How does an antibody grip a surface made largely of loops, where aromatic rings sit among charged side chains and exposed backbone? It must cover the oily patches while finding partners for the polar groups it takes out of water. Our target is the uncharacterized 12.4 kDa protein from the nrdA-td intergenic region of phage T4.

Target: MTNYSSVGRLCRVVNKYKSDFDVNIHRGTFWGNYVGKDAGSREAAIELFKKDFIRRIKSGEITKAHLEPLRGMRLGCTCKPKPCHGDIIAHIVNRLFKDDFQVEDLCN

Starting antibody Fv: VH: QVQLQQSGPRLVRPSQTLSLTCAISGDSITNFNYSWSWIRQSPSRGLEWLGRTPYIAEFKNDYAVSVKSRITVNPDTSRNQFTLQLNSVTPEDTALYYCARLDEKKDAFDIWGQGTLVTVSS VL: QSALTQPASVSGSPGQSITISCTGTSSDEVDIGTLSWYQQHPDKAPKVLLYELSKRASGVSSRFSGSKSGNTASLTISGLQAEDQADYHCSSVGEKQIRVFGGGTKLTVL

The two are predicted to dock like this:
Amino acid sequence: MTNYSSVGRLCRVVNKYKSDFDVNIHRGTFWGNYVGKDAGSREAAIELFKKDFIRRIKSGEITKAHLEPLRGMRLGCTCKPKPCHGDIIAHIVNRLFKDDFQVEDLCN
Amino acid sequence: QVQLQQSGPRLVRPSQTLSLTCAISGDSITNFNYSWSWIRQSPSRGLEWLGRTPYIAEFKNDYAVSVKSRITVNPDTSRNQFTLQLNSVTPEDTALYYCARLDEKKDAFDIWGQGTLVTVSS
Amino acid sequence: QSALTQPASVSGSPGQSITISCTGTSSDEVDIGTLSWYQQHPDKAPKVLLYELSKRASGVSSRFSGSKSGNTASLTISGLQAEDQADYHCSSVGEKQIRVFGGGTKLTVL
Repeated sequence: MTNYSSVGRLCRVVNKYKSDFDVNIHRGTFWGNYVGKDAGSREAAIELFKKDFIRRIKSGEITKAHLEPLRGMRLGCTCKPKPCHGDIIAHIVNRLFKDDFQVEDLCN
Repeated sequence: QVQLQQSGPRLVRPSQTLSLTCAISGDSITNFNYSWSWIRQSPSRGLEWLGRTPYIAEFKNDYAVSVKSRITVNPDTSRNQFTLQLNSVTPEDTALYYCARLDEKKDAFDIWGQGTLVTVSS
Repeated sequence: QSALTQPASVSGSPGQSITISCTGTSSDEVDIGTLSWYQQHPDKAPKVLLYELSKRASGVSSRFSGSKSGNTASLTISGLQAEDQADYHCSSVGEKQIRVFGGGTKLTVL
């Protein structure tokens, strides 16, 4: 059952050790950043994740049905307040479920 | 109250398929926050995670490297249960088999079945 | 070989505190921050005690506490009681989506 607090809210990332969260996106989950494991910096790891995540969405490996449960959810990661791959997930979820936005509009 | 009830044969011959079933009551196998796992235990290897079947709009199975070539975990939404199939068993597969619920938010196995001792021998 | 190493056994006397360690081989093979602890009495399924190193599962006594130093997690049982005699297992996220367990520790209460 959807509660009123989640209706119309943006998907966003929180630090799962410092606040309540709804969905774990850290290592070990379907949402983890595995392509960025050996990147030389945090920024490089996030960029690798972004490119791979968009590729998986455009190819149909990740569908809107997979992303729908994340709408309005607090994505739990360990990185905040530093940037993390969850920022890419949240950004894309918030864009994909806006009126008139299509998967084809996603840019690398 | 969530419970996991296991069933299946306790004796399997070498080269055959080990098959066990875990029935879920009090929760749905499609609950987004959980995934459903098989774990086995032997004196020589301790506890060993074999695989899981999380539901993310569809089932997205993950398997341990050691058994990946021989294992299938089969979810059944109509019966609210999941089955372990382990092919081509040897005596090394003799173990106490558990099903368990993995809480995806906590990274912990919070509900376990009662266990089924499976012996693989001639 | 497991990526998590536990001592095979530990012992203690009633009323004392004991500590059980669980050491990961490397941060690439083990995400120690995800580590959970389980208690298993003879002929029973494991029962979760702690998750995320130190958070107690529902109904677990505050006598059970957890900590870490580097790649080593520790379970501490204070005020040791006879019913604490059991096997104790640690588990963690491994590489990618893989889960790993330590070899287990038998606690004897003398």

Every structure and binding effect here is computed, not measured. HC and LC mark the binder's heavy and light chains, each numbered sequentially. Each mutant is made from, and compared with, the best design so far, called the template.

Should LC glycine 94 to leucine with LC glutamine 97 to tyrosine bind worse than the template?

Prediction: Yes, far worse. In CDR-L3, Leu94 loses glycine's backbone hydrogen bond to target Arg27, although Tyr97 adds target Thr29 and Phe30 to its packing. HC hydrogen bonds to target His66 and Asn24 also disappear, perhaps outweighing new salt bridges.

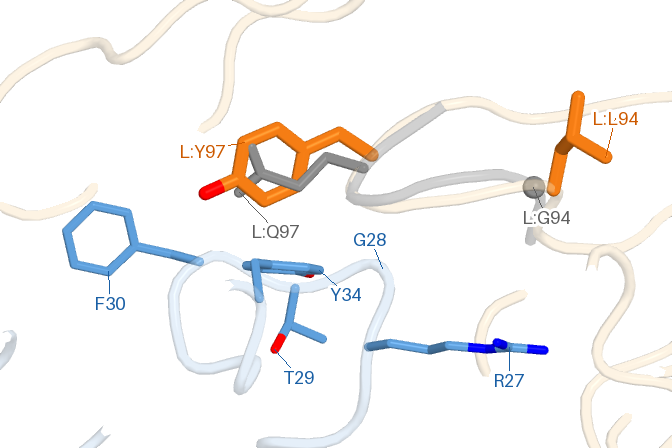
LC Leu94 and Tyr97 with target Arg27 through Phe30 and Tyr34; old side chains are gray, new ones orange and target residues blue. In every panel, a dashed line is a polar contact in that particular model; the text follows the consensus of the predictions, so the two can differ.

Can we order HC glutamate 104 to serine, HC lysine 105 to tryptophan and LC lysine 96 to glutamate without losing binding?

Prediction: No, binding likely drops sharply. The original residues hydrogen-bond to target Asn24, Phe21 and Gly28, respectively. The mutant cannot be placed reliably, so we cannot say which change hurts.

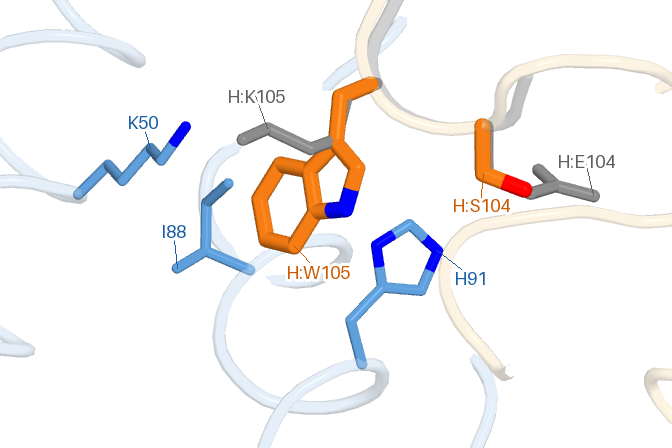
HC Ser104 and Trp105 with target Lys50, Ile88 and His91, the old binder overlaid on the new pose.

Would HC aspartate 107 to leucine, LC glycine 94 to leucine and LC glutamine 97 to tyrosine be a step backward?

Prediction: Yes, binding worsens. HC Leu107 trades a hydrogen bond to target Asn24 for packing against Gly28. LC Leu94 again loses target Arg27, and LC Tyr97 meets target Phe30 instead of Gly28 and Tyr34 as the whole binder shifts.

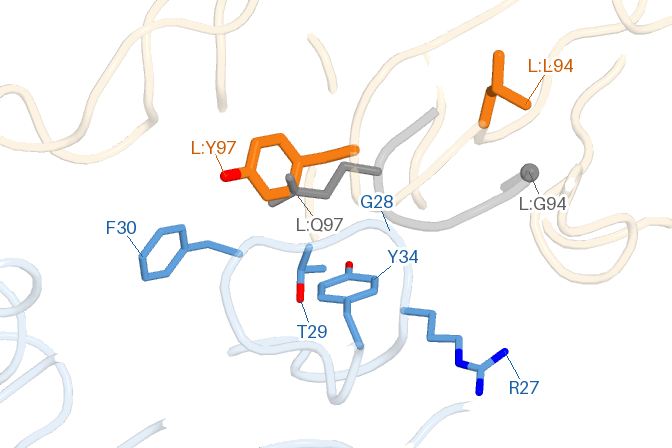
LC Leu94 and Tyr97 with target Arg27 through Phe30 and Tyr34.

Should we worry that LC glycine 94 to tryptophan might harm binding?

Prediction: Yes, it should weaken it. The backbone bond to target Arg27 survives, but HC Phe32 loses target Val23 and Pro69. Accommodating the large ring may disturb packing elsewhere.

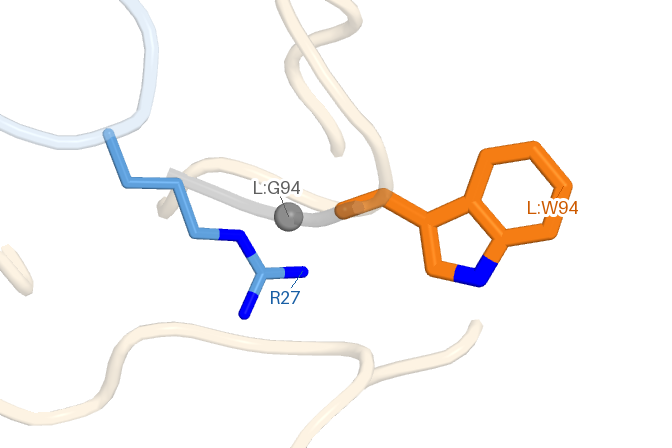
LC Trp94 with target Arg27.

Should we expect weaker binding from HC isoleucine 56 to serine, LC glycine 33 to tyrosine and LC lysine 96 to serine?

Prediction: Yes, much weaker. In the template, HC Ile56 nestles against target Phe30, Trp31 and His66, LC Lys96 lies against target Tyr34, and LC Gly33 grazes target Tyr17. Small, polar serines plausibly sacrifice that aromatic packing, but the mutant's placement is too uncertain to tell.

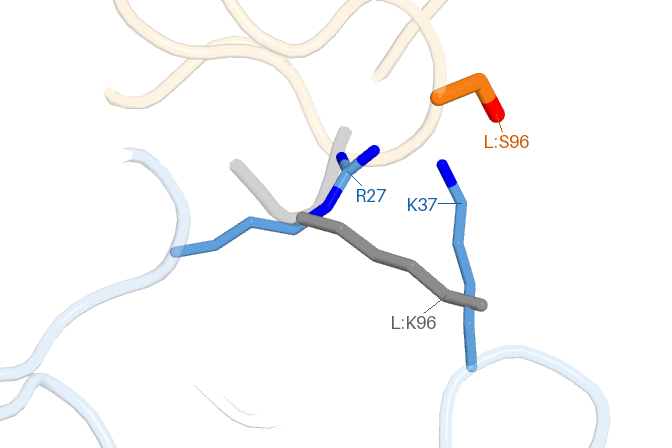
LC Ser96 with target Arg27 and Lys37, the old binder overlaid on the new pose.

Can we make LC valine 30 to aspartate without sacrificing binding?

Prediction: Yes, binding should hold steady. Where valine brushes target Arg27, this CDR-L1 aspartate gains a salt bridge to target Arg42 and a backbone bond to His26. HC Phe32 and Ile56 lose some packing, possibly cancelling the gain. The starting design remains the template.

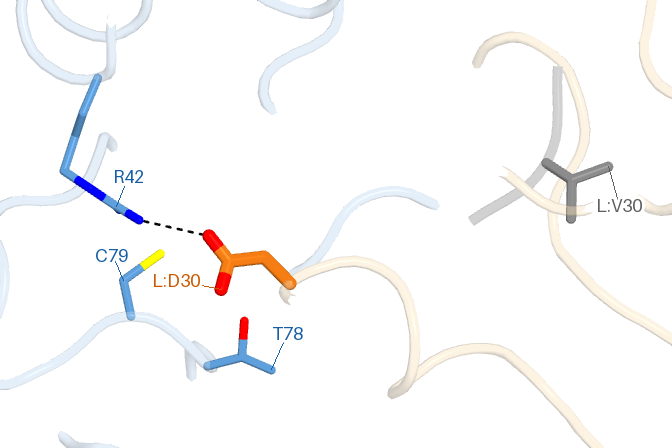
LC Asp30 with target Arg42, Thr78 and Cys79, the old binder overlaid on the new pose.

Would HC phenylalanine 32 to arginine, HC aspartate 107 to leucine and LC glutamine 97 to tyrosine set the binder back?

Prediction: No, it is a step forward, and becomes the template. HC Arg32, in CDR-H1, keeps target Pro69 but releases Val23 and Leu70. HC Leu107 gives up the bond to target Asn24, which the HC Lys105 backbone now engages. LC Tyr97 covers target Thr29, Phe30 and Tyr34, plausibly good company for a ring. The leucine and tyrosine also appear in a weaker mutant, so their context seems to matter.

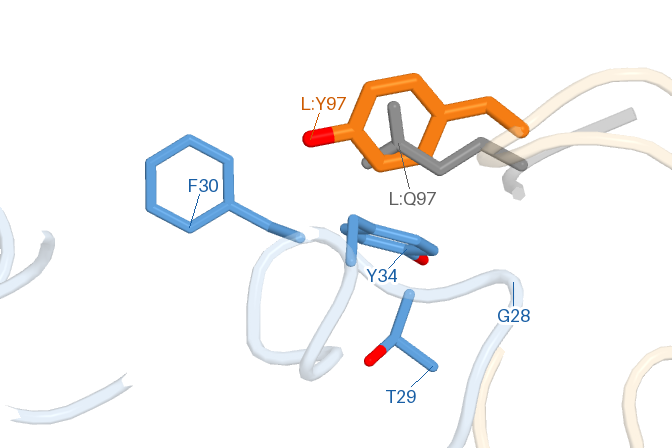
LC Tyr97 with target Gly28, Thr29, Phe30 and Tyr34.

Is there reason to fear LC glutamate 29 to leucine?

Prediction: No, it seems to leave binding alone. Either residue only skims target Arg27 from CDR-L1, and the template stays.

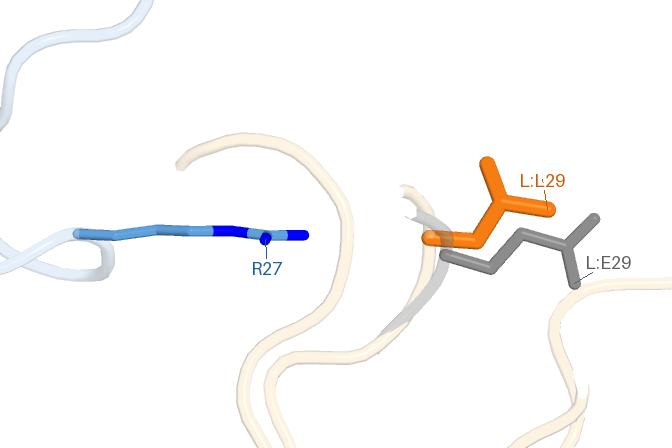
LC Leu29 with target Arg27.

Should HC proline 54 to glutamine with LC glycine 94 to leucine bind worse than the template?

Prediction: No, slightly better, and both edits are kept. HC Gln54, in CDR-H2, just reaches target Phe30, where proline has no lasting contact. LC Leu94 still forfeits the bond to target Arg27. These contacts do not explain the gain, and neither edit can claim it alone.

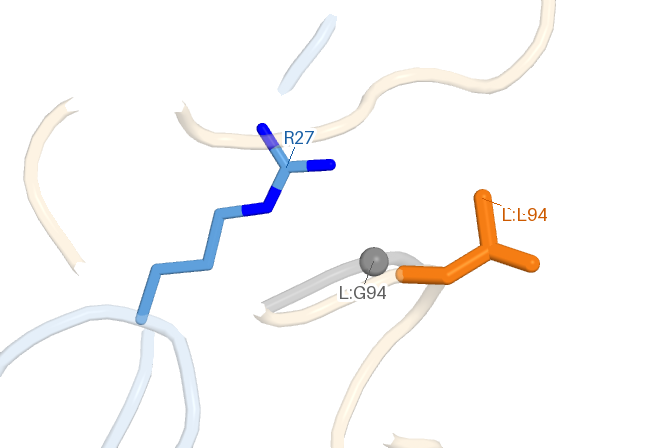
LC Leu94 with target Arg27.

On this template, can we order LC glutamate 29 to leucine without losing binding?

Prediction: Yes, binding should improve slightly, and the edit is carried forward. Glutamate has no stable partner here, and leucine merely grazes target Arg27. However, LC Asp28 and Val93 gain backbone bonds to that arginine, and Asp28 forms a salt bridge with target Lys37. The benefit appears indirect and dependent on the surrounding sequence.

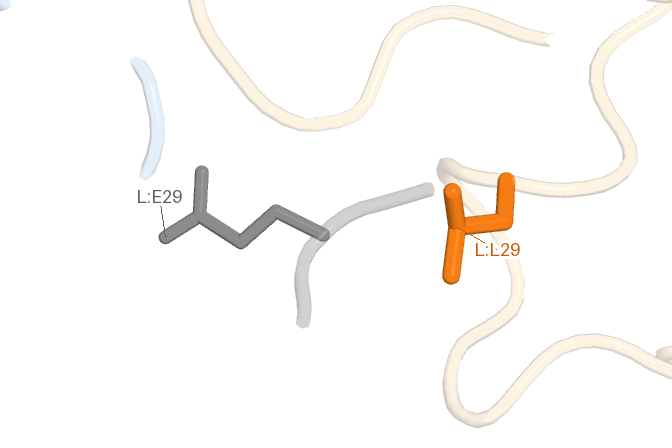
LC Leu29, the old binder overlaid on the new pose.

Would HC glutamate 104 to histidine, LC isoleucine 32 to tyrosine and LC glycine 33 to leucine be a step backward?

Prediction: Yes, a small one. HC His104 preserves the backbone bond to target Asn24, LC Tyr32 adds a hydrogen bond to target Tyr17, and LC Leu33 settles against target His26 and Thr78. Meanwhile, HC Lys60 and Leu107 lose target Phe30 and Thr29, respectively, which may cost more than the additions supply.

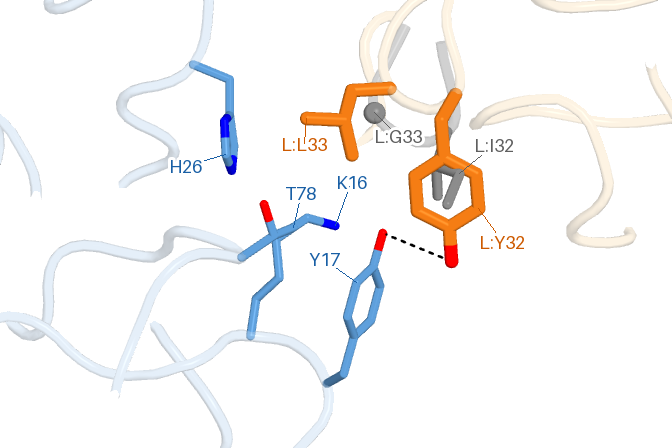
LC Tyr32 and Leu33 with target Lys16, Tyr17, His26 and Thr78.

Might HC glutamine 54 to leucine, HC lysine 60 to isoleucine and LC lysine 96 to glutamate wreck binding?

Prediction: No, binding looks about the same, so the template stands. Both HC positions retain their contact with target Phe30. LC Glu96 still lies against target Tyr34, and its lost backbone bond to target Gly28 may be offset by one from LC Arg99.

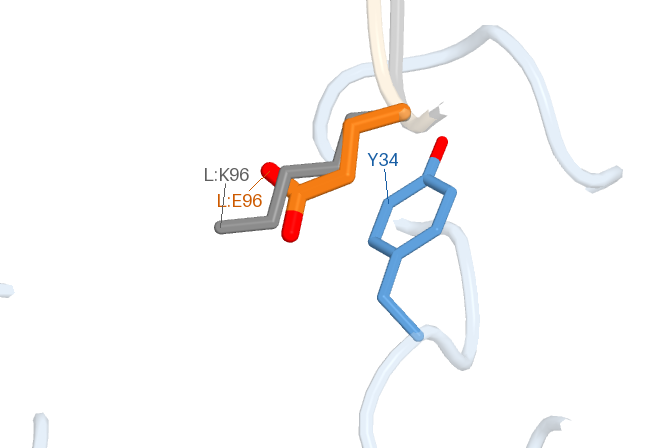
LC Glu96 with target Tyr34.

Should HC asparagine 33 to arginine with LC lysine 55 to tyrosine bind less well?

Prediction: No, about as well, and neither edit is kept. HC Arg33 loses only a faint contact with target Asp22. LC Tyr55, in CDR-L2, rests against target Tyr17 as lysine does. LC Glu52 gains a bond to that tyrosine, while LC Asp28 loses its salt bridge.

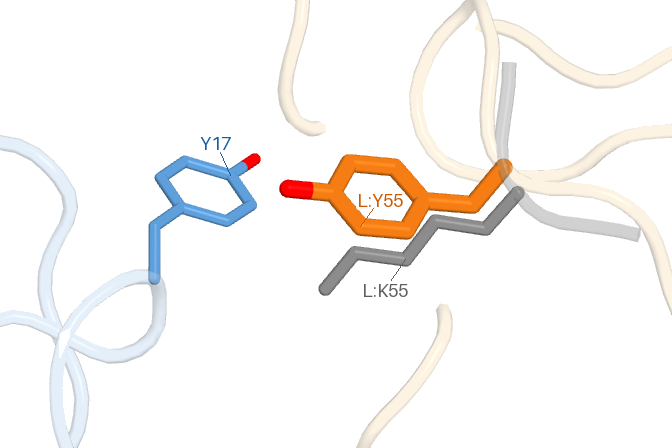
LC Tyr55 with target Tyr17.

Can we make LC isoleucine 32 to aspartate without giving up binding?

Prediction: Yes, binding should stay level. Aspartate keeps the packing against target Tyr17, and both it and LC Gly33 add backbone bonds there. Such bonds may only repay the cost of displacing water. The template is unchanged.

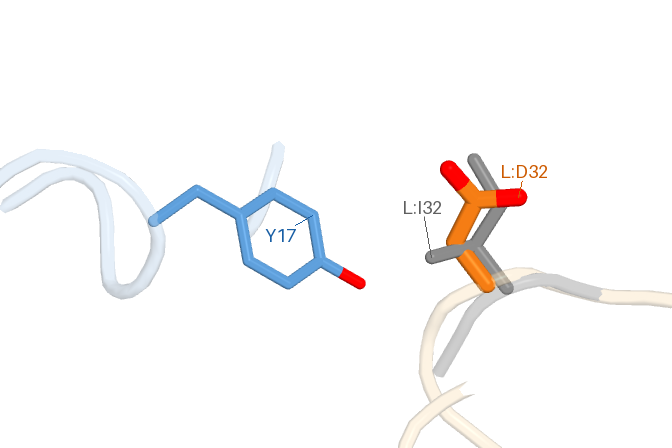
LC Asp32 with target Tyr17.

The best design overall carries HC Arg32, Gln54 and Leu107 with LC Leu29, Leu94 and Tyr97. It is predicted to bind far better than the start, through a confidently modelled interface.

Final design: VH: QVQLQQSGPRLVRPSQTLSLTCAISGDSITNRNYSWSWIRQSPSRGLEWLGRTQYIAEFKNDYAVSVKSRITVNPDTSRNQFTLQLNSVTPEDTALYYCARLDEKKLAFDIWGQGTLVTVSS VL: QSALTQPASVSGSPGQSITISCTGTSSDLVDIGTLSWYQQHPDKAPKVLLYELSKRASGVSSRFSGSKSGNTASLTISGLQAEDQADYHCSSVLEKYIRVFGGGTKLTVL

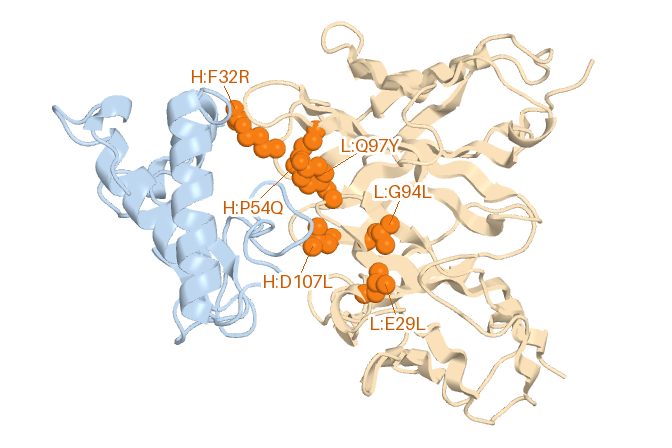
The final complex, with the target pale blue, the binder pale orange and side chains that differ from the start as orange spheres.

So what does this target want? The predictions favor nonpolar or aromatic surface around target Gly28, Thr29, Phe30 and His66, supplied by HC Ile56, Ala57 and Leu107 and LC Tyr97, alongside HC Arg32 against target Pro69. At HC 60, either lysine or isoleucine appears able to cover target Phe30.

They also favor backbone hydrogen bonds from HC 104 and 105 to target Asn24, and from LC 28 and 93 to target Arg27. Acidic side chains complete the grip, with LC Asp28, Asp31 and Glu52 meeting target Lys37, His26 and Lys16, respectively.

The predictions discourage tryptophan at LC 94, at least in the starting design, and combined edits that replace HC Ile56 or Lys105. Extra contacts around target Tyr17 bring no computed gain. Above all, judge each edit in context, since one that is neutral on one template may help on another.